Designing a minibinder against an Aha1-like domain

A phenylalanine on one of the target's helices stood out at this site, surrounded by side chains from several parts of the starting binder. The target was the Activator of Hsp90 ATPase homologue 1/2-like C-terminal domain-containing protein from Pseudomonadota, and the binder was a helical miniprotein of 63 residues. Nothing was measured experimentally: all structures and binding effects were computational predictions.

Target sequence: MEKLFETWSLDREIVLVKVLKHPRHKVFAAWMDPEALAQWYGPAGLSIENQEADIREGGEWRFDMVGVFEGQKQRFPNLMRFLKVVPNELIVVDYGTPDPNDPERFYMTITFDEQSDGKTVLTMRQLHPSRERRQVVVGFGAVEYGLQTLDGLATWLDG

Starting binder: SPEEYLKNPENRALMKKIVAEAKAAAIAENGTDDPSDVFQELHKRSITAVPFLIKAYKLLEAE

Computed backbone of the complex, before any changes:
């Protein structure tokens, strides 16, 4: 776990940065509230439905991404494990499906840096299991989906 | 976009492999490769890009 944010593995990482016009305690709180997460998290076009949420260091967030495909409602189960939580500063999660043998699980490290004008620089580091896996997900639009998620956070905070 | 992604021959070959694996897994697990079962297998192959994968799958199926 300590390796996740002590070293950078640039060939395996996607790094996204967003400046949010809110103090970091508000930005951080949006990550710690399951009802807020269900409203703002995820790519455009899918909704989030909580299954179980115990959002704290050592806890988990189990949720479905829900959308309509071929005229039928589809539910896709997801699991985030909160590996480290430093209030207002740092969240480290392990994100994948609920399958304990999911080989494509990746880590997200989120940091919150407060600016003098009451803004927050949010940095999201996604650490994928290999260079090859990173390139595959970049090809599938992982950068665009990540930015959509952060845009959703900004919109939710604004409103 | 899936359309632009599939114009590249290497990307297309990878996507065809992913779709074939998803169909096979759907059959092995549920006895059918109905679209809903395939969508679940596509999600397992990229949890954040399932709309991309579904659209790519549908584009390949229409050929």
């Amino acid at each position: 776990m300590e390796k996740l944010f002590e070293t950078w593995s640039l060939d395996r990482e996607i790094v996204l940065v967003k400046v949010l016009k809110h103090p970091r305690h508000k930005v951080f709180a949006a990550w710690m509230d399951p009802e807020a997460l269900a409203q703002w998290y995820g790519p455009a076009g899918l909704s989030i439905e909580n299954q179980e949420a115990d959002i704290r260091e050592g806890g988990e967030w189990r949720f479905d991404m829900v959308g309509v495909f071929e005229g039928q409602k589809q539910r896709f189960p997801n699991l985030m494990r909160f590996l480290k939580v430093v209030p207002n500063e740092l969240i480290v999660v392990d994100y994948g499906t609920p399958d304990p043998n999911d080989p494509e699980r990746f880590y997200m490290t989120i940091t919150f840096d407060e600016q003098s004008d009451g803004k927050t620089v949010l940095t999201m580091r996604q650490l994928h299991p290999s260079r090859e896996r990173r390139q595959v997900v970049v090809g599938f639009g992982a950068v665009e989906y990540g930015l959509q998620t952060l845009d959703g956070l900004a919109t939710w905070l604004d409103g | 976009s899936p359309e632009e992604y599939l114009k590249n021959p290497e990307n297309r070959a990878l996507m065809k492999k992913i779709v074939a694996e998803a169909k096979a897994a759907a059959i092995a697990e549920n006895g059918t490769d109905d679209p809903s079962d395939v969508f679940q297998e596509l999600h397992k192959r990229s949890i954040t890009a399932v709309p991309f994968l579904i659209k790519a799958y549908k584009l390949l199926e229409a050929e």

Every swap was made in the binder, on the best design so far, called the parent.

1. F39Y+T48I changed Phe39 in helix 3, which lay against target Phe69, Glu70, Gln74 and Phe76, and loop residue Thr48, which touched target Tyr95. Following these swaps, the target was predicted to be bound better, and this design became the parent. Tyr39 kept the old contacts except Glu70, while Ile48 moved to target Phe106 and Tyr145. A nonpolar side chain probably suited those rings, though neither swap was tested alone.

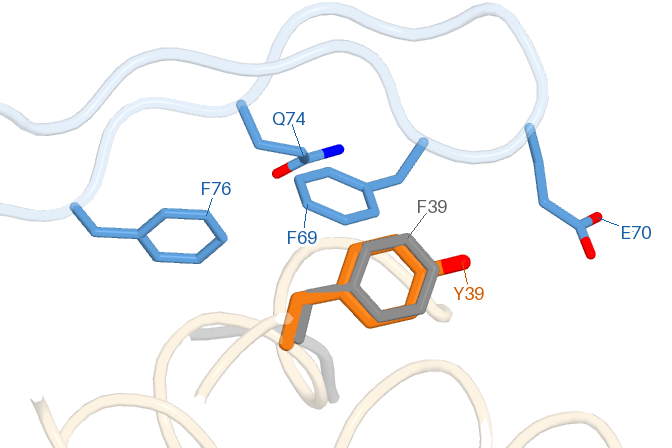
F39Y, with the old side chain in gray, the new in orange, and target Phe69, Glu70, Gln74 and Phe76 in blue. Here and below, any dashes link polar atoms that lie close in one sampled model; some don't hold up in repeat predictions, and the text doesn't count them.

2. R45W+L53Y replaced Arg45, whose backbone hydrogen-bonded to target Arg133, and Leu53 in helix 4, which rested on the target's helical phenylalanine, Phe140. In terms of predicted binding, this was a large step backward. Both contacts persisted, but binder Ser46 left Phe140. The bulkier rings may have crowded that area.

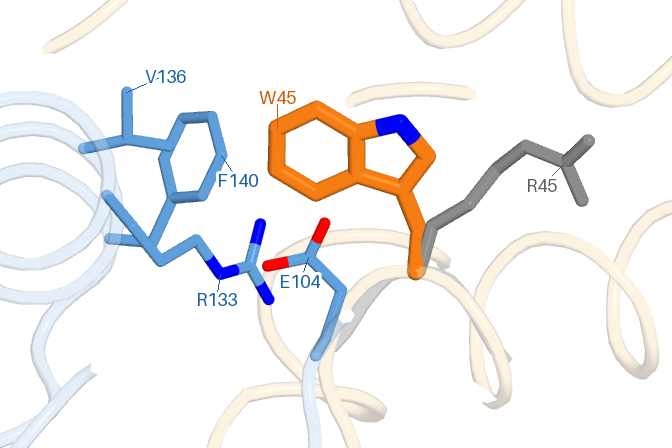
R45W beside target Glu104, Arg133, Val136 and Phe140.

3. Q40M+I47E altered Gln40, which hydrogen-bonded to the backbone of target Arg75 and touched Phe76, and loop residue Ile47, which covered target Tyr95, Gly96 and Phe106. Carrying these swaps, the modelled complex appeared far less stable than the parent's. The binder could not be placed reliably. Methionine cannot reproduce glutamine's hydrogen bond, and glutamate brought charge to a largely nonpolar patch, so either could have been responsible.

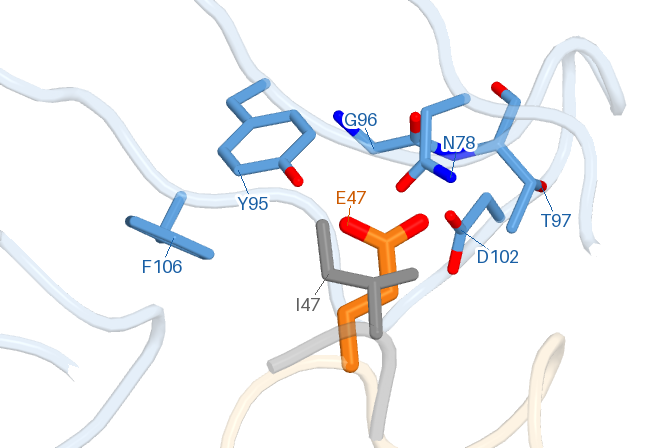
I47E laid onto the parent's pose, near target Tyr95, Gly96, Asp102 and Phe106.

4. In Y5F+Q40M+F52E+I54L, the old Tyr5 had touched target Gly139 and Phe140, Gln40 target Arg75 and Phe76, Phe52 target Phe140 and Tyr145, and Ile54 target Phe69. Here is what the swaps did: they sharply lowered predicted affinity. No dependable arrangement emerged. Putting a carboxylate against aromatic rings at position 52 was a plausible cause, as was losing the Gln40 hydrogen bond.

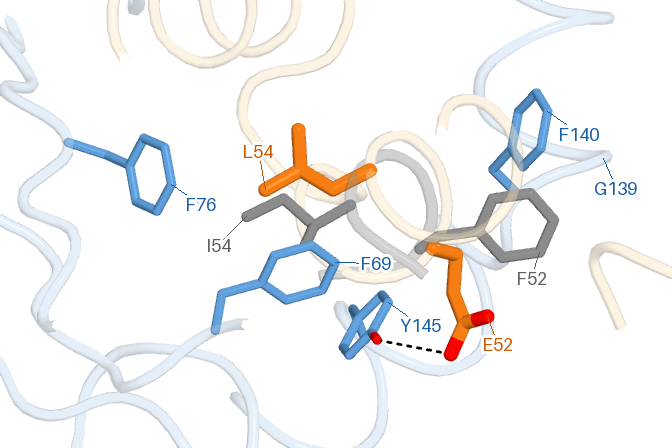
F52E and I54L with target Phe69, Phe76, Phe140 and Tyr145.

5. S36N+R45Y+A49S changed Ser36, hydrogen-bonded to target Gln74; Arg45, bonded through its backbone to target Arg133; and Ala49, against target Phe140 and Tyr145. As far as predicted binding went, the set was about neutral, and the parent stayed. Asn36 added a hydrogen bond to target Gln72 and Tyr45 reached Phe140, but Ser49 lost Tyr145, and binder Leu14 and Ser46 lost their contacts. Gains and losses may have cancelled.

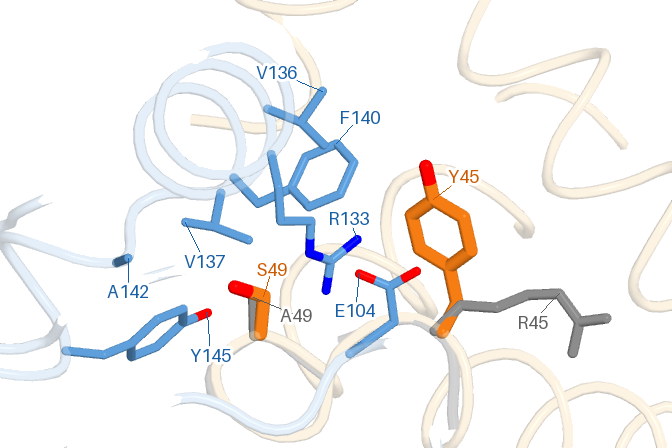
A49S and R45Y near target Arg133, Phe140, Ala142 and Tyr145.

6. Y39Q+S46Y+L53S replaced Tyr39, which met target Phe69, Gln74 and Phe76, along with Ser46 and Leu53, both on target Phe140. Following these swaps, the target was expected to be bound far worse than by the parent. Gln39 retained only Phe76, Tyr46 shifted to target Arg133 and Val136, and Ser53 remained by Phe140. Smaller, polar residues at 39 and 53 probably covered the target's rings less well.

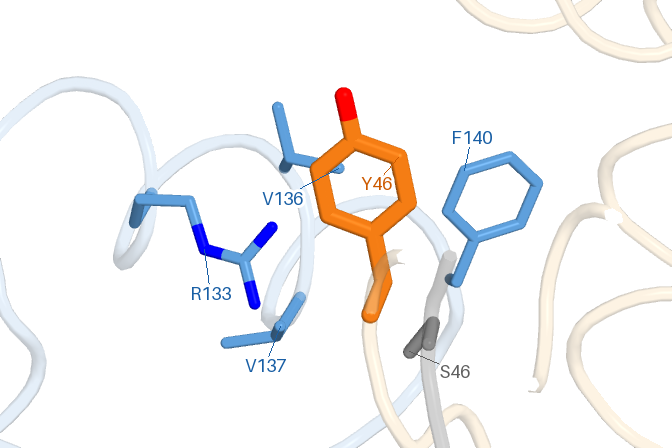
S46Y beside target Arg133, Val136, Val137 and Phe140.

7. L14H+M15K+R45Y changed Leu14 and Met15 in helix 2, which touched target Val136 and Phe140 respectively, and Arg45, the backbone partner of target Arg133. In terms of computed binding, this was a major setback, and the binder's position became uncertain. Since R45Y had been tolerated in design 5, suspicion fell on helix 2, especially the lysine charge introduced beside Phe140.

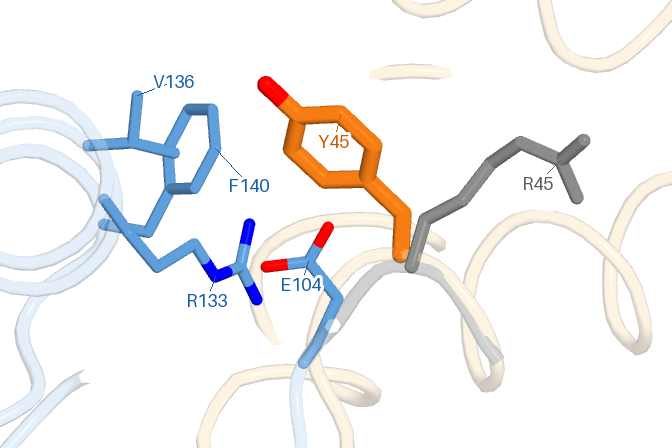
R45Y with target Glu104, Arg133, Val136 and Phe140.

8. Q40K+I48L+F52A altered Gln40, on target Arg75 and Phe76; Ile48, on target Phe106 and Tyr145; and Phe52, on target Phe140 and Tyr145. Carrying these swaps, the predicted complex appeared much less stable. Lys40 kept the bond to Arg75 but lost Phe76, and Leu48 traded Tyr145 for target Ala142. Ala52 lost both its packing and its backbone hydrogen bond with Tyr145. Uncovering that tyrosine likely contributed.

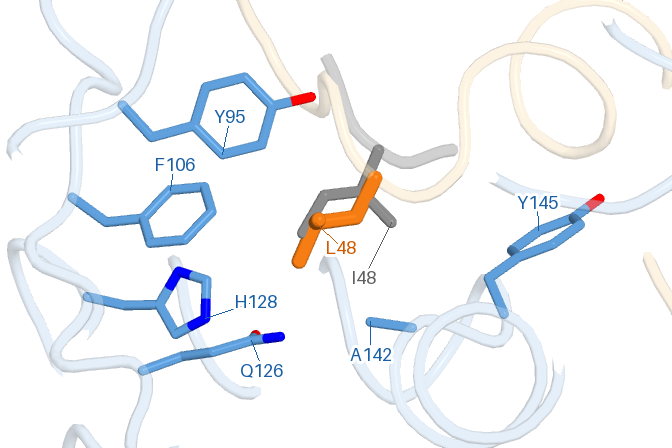
I48L among target Tyr95, Phe106, Ala142 and Tyr145.

9. H43N+K58H replaced His43, which lay on target Phe76 and Pro77, and Lys58, which formed a salt bridge with target Glu70. Here is what the pair did: it left predicted affinity about unchanged, so the parent was retained. Asn43 still touched Phe76, His58 met Glu70 without the salt bridge, and the binder's loop isoleucines rearranged their contacts. Neither the His43 ring nor the salt bridge seemed essential.

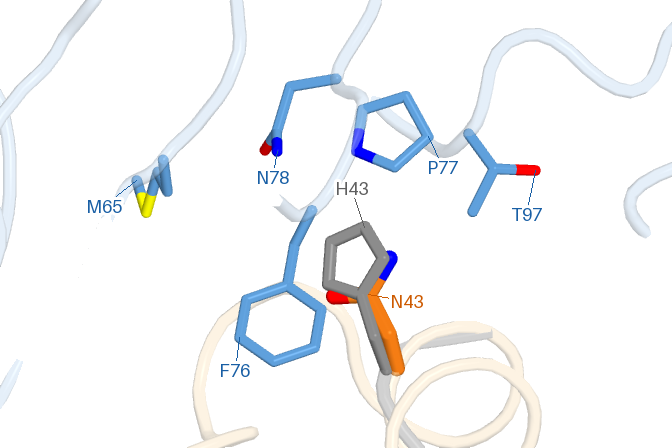
H43N near target Met65, Phe76, Pro77 and Asn78.

10. V50M+I54Y enlarged two helix 4 residues, Val50 on target Phe76 and Ile54 on target Phe69. As far as modelled binding went, this was strongly detrimental. Both kept their partners, but binder Ser36 lost its bond to target Gln74 and binder Ile48 left target Tyr145, while other hydrogen bonds formed. The extra bulk may have shifted a closely fitting helix.

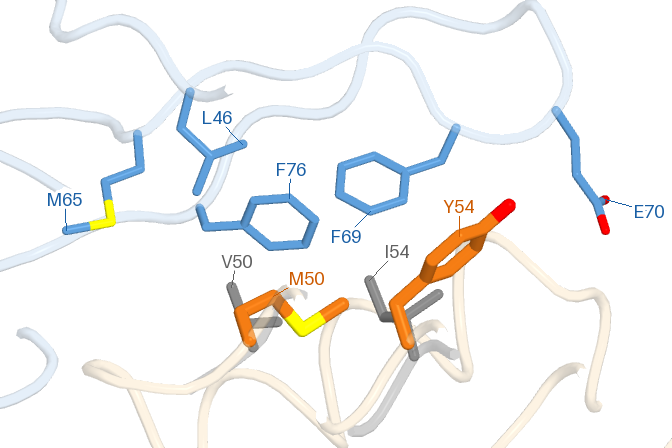
V50M and I54Y with target Leu46, Met65, Phe69 and Phe76.

11. H43N+I47V+L53E+K58R changed His43, on target Phe76 and Pro77; Ile47, on target Tyr95, Gly96 and Phe106; Leu53, on target Phe140; and Lys58, paired with target Glu70. Following these swaps, the target was predicted to be bound much more weakly. No trustworthy pose resulted. H43N had been tolerated and K58R preserved charge, so glutamate against Phe140 was the likeliest problem, perhaps compounded by shortening Ile47.

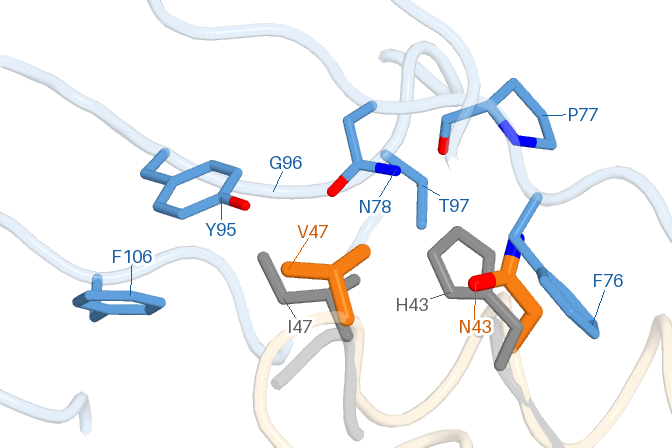
I47V and H43N near target Phe76, Pro77, Tyr95 and Phe106.

12. Y5L+K58H replaced Tyr5 in helix 1, which spanned target Gly139 and Phe140, and Lys58, the salt-bridge partner of target Glu70. In terms of predicted binding, this was a long step back from the parent. Leu5 reached only Phe140, His58 only touched Glu70, and binder Leu14 left target Val136. Because K58H had been tolerated in design 9, the result pointed toward Tyr5, whose flat ring could lie close over a glycine.

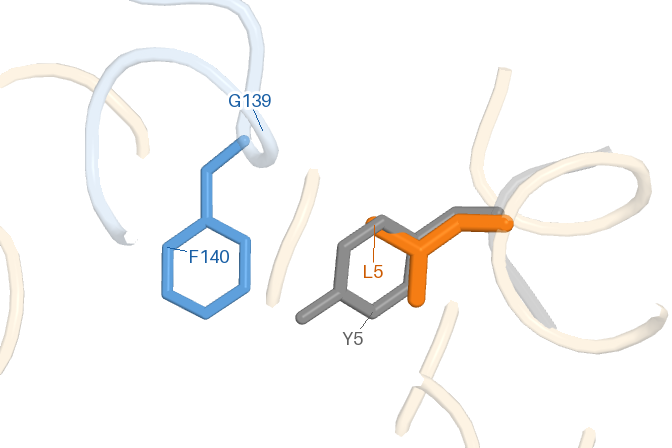
Y5L beside target Gly139 and Phe140.

13. S46D+P51L+L53I altered binder Ser46 and Leu53, both on target Phe140, and Pro51, on target Leu46. Carrying these swaps, the computed complex appeared less stable. Yet Asp46 gained a salt bridge with target Arg133, Leu51 added target Gly45 and Phe69, and Ile53 kept Phe140. The local contacts did not explain the decline, although binder Ser36 and Ile48 lost their respective contacts with target Gln74 and Tyr145.

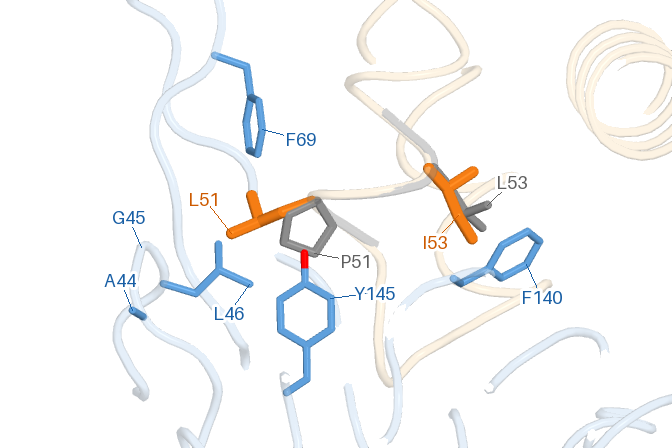
P51L and L53I with target Gly45, Leu46, Phe69 and Phe140.

14. L14Y+S36N+E41Q+H43A changed Leu14, on target Val136; Ser36, bonded to target Gln74; Glu41, without a lasting contact; and His43, on target Phe76 and Pro77. Here is what the combination did: it raised predicted affinity, and the design became the parent. Tyr14 spanned target Val136 and Phe140, Asn36 bonded to target Gln72 and Gln74, Gln41 stayed free, and Ala43 kept Phe76. Binder Tyr39 and Gln40 gained hydrogen bonds to target Glu70 and Gln74, respectively. Broader aromatic packing and a richer polar network may both have helped.

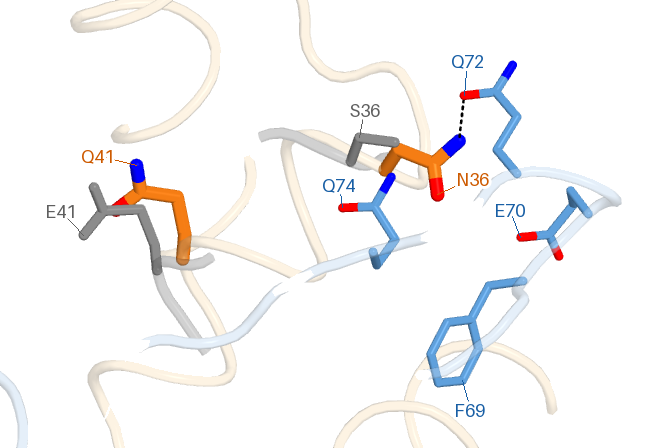
S36N and E41Q with target Phe69, Glu70, Gln72 and Gln74.

15. N36E+Q40L+I47A replaced Asn36 and Gln40, which between them bonded to target Gln72, Gln74 and Arg75, and Ile47, now against target Met65, Asn78, Tyr95, Gly96 and Thr97. As far as predicted binding went, the swaps were highly detrimental. Glu36 and Leu40 touched the target strand without hydrogen bonds, and Ala47 reached only Tyr95 and Gly96. Lost polar pairing and a poorly filled patch were both plausible costs.

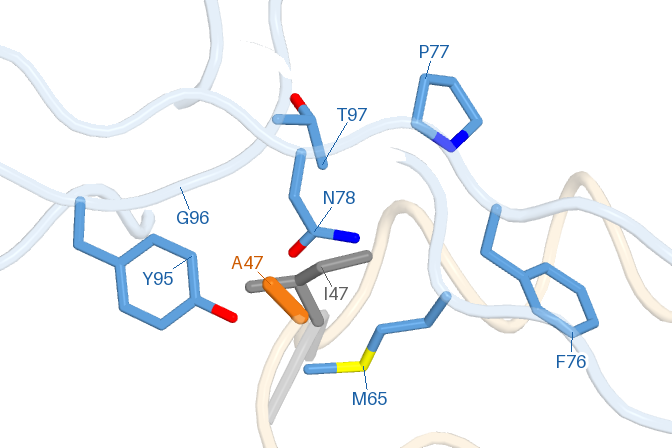
I47A among target Met65, Asn78, Tyr95, Gly96 and Thr97.

16. D34E+D37A+R45Y changed Asp34 and Asp37, neither in regular contact with the target, and Arg45, whose backbone bonded to target Arg133. Following these swaps, the target was expected to be bound better, and the design became the parent. Tyr45 kept the backbone bond, and Glu34 and Ala37 stayed off the interface. Binder Pro35 and Asn36 gained contact with target Glu70, while Asn36 lost its bond to target Gln74. The contacts offered no clear explanation, though alanine might have steadied helix 3.

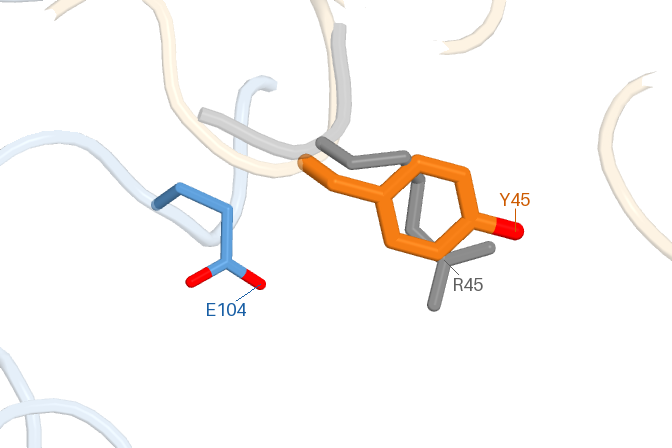
R45Y with target Glu104.

17. I48T+L53Y+I54D altered Ile48, on target Tyr95 and Phe106; Leu53, on target Phe140; and Ile54, on target Phe69. In terms of modelled binding, this fell far behind the parent. Thr48 touched only target Met65, Tyr53 stayed on Phe140, and Asp54 lay against Phe69 close to target Glu70. Charge repulsion and weaker nonpolar packing probably contributed.

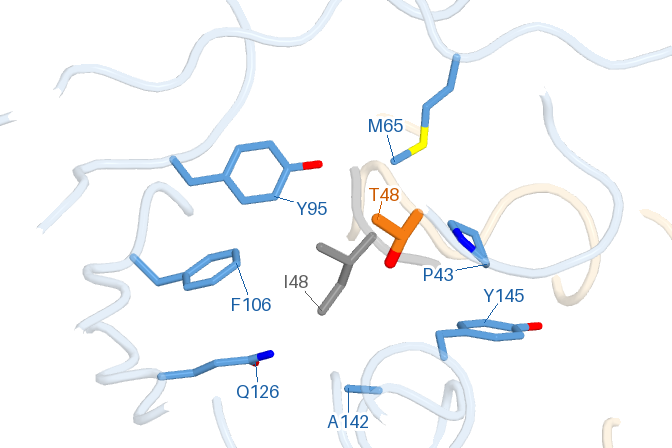
I48T near target Met65, Tyr95, Phe106 and Tyr145.

18. N36L+Q40L+K58Y replaced Asn36, bonded to target Gln72 and the Phe69 backbone; Gln40, bonded to target Gln74 and the Arg75 backbone; and Lys58, paired with target Glu70. Carrying these swaps, the predicted complex appeared far less stable. Leu36 touched Gln74 and bonded to it through its own backbone, Leu40 merely grazed the strand, and Tyr58 met Glu70 without a salt bridge. This polar edge apparently needed side chains able to hydrogen-bond to it.

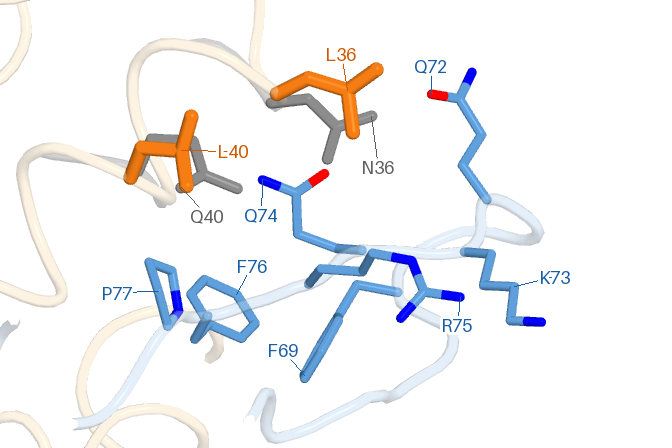
N36L and Q40L along target Phe69, Gln72, Gln74, Arg75 and Phe76.

Design 16 was the best overall, with a confidently modelled interface and far better predicted binding than the start. It carried F39Y+T48I, L14Y+S36N+E41Q+H43A and D34E+D37A+R45Y.

Final binder: SPEEYLKNPENRAYMKKIVAEAKAAAIAENGTDEPNAVYQQLAKYSIIAVPFLIKAYKLLEAE

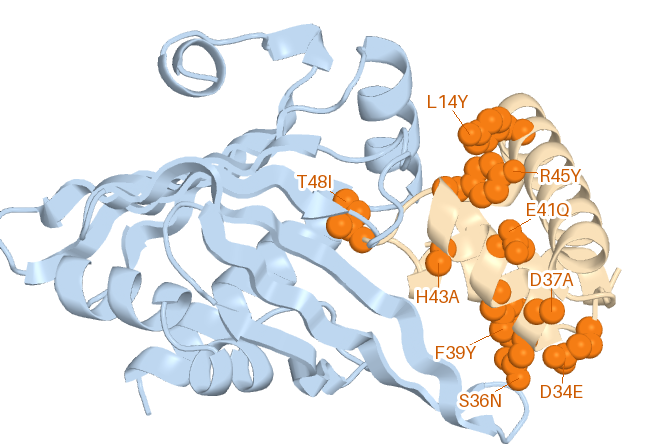
The final complex, with the target in pale blue, the binder in pale orange and side chains that differ from the start as orange spheres.

Because swaps always came in groups, the preferences at single positions remained inferences. The predictions favored nonpolar and aromatic cover for target Phe140, supplied by binder Tyr5, Tyr14, Met15, Phe52 and Leu53, with Phe52 also engaging target Tyr145. They favored isoleucines at binder positions 47 and 48 around target Tyr95, and compact aliphatic residues, Val50 and Ile54, against target Phe76 and Phe69. Along the target strand, they favored the amides of binder Asn36 and Gln40, with Tyr39 combining ring packing and a hydrogen bond to target Glu70. Binder positions 43, 45 and 58 were more forgiving.

The predictions disfavored designs that placed charge against the target's nonpolar patches, at binder positions 15, 47, 52, 53 or 54. They also disfavored those that replaced Gln40, shortened Ile47 or Phe52, or added bulk at 50, 53 or 54.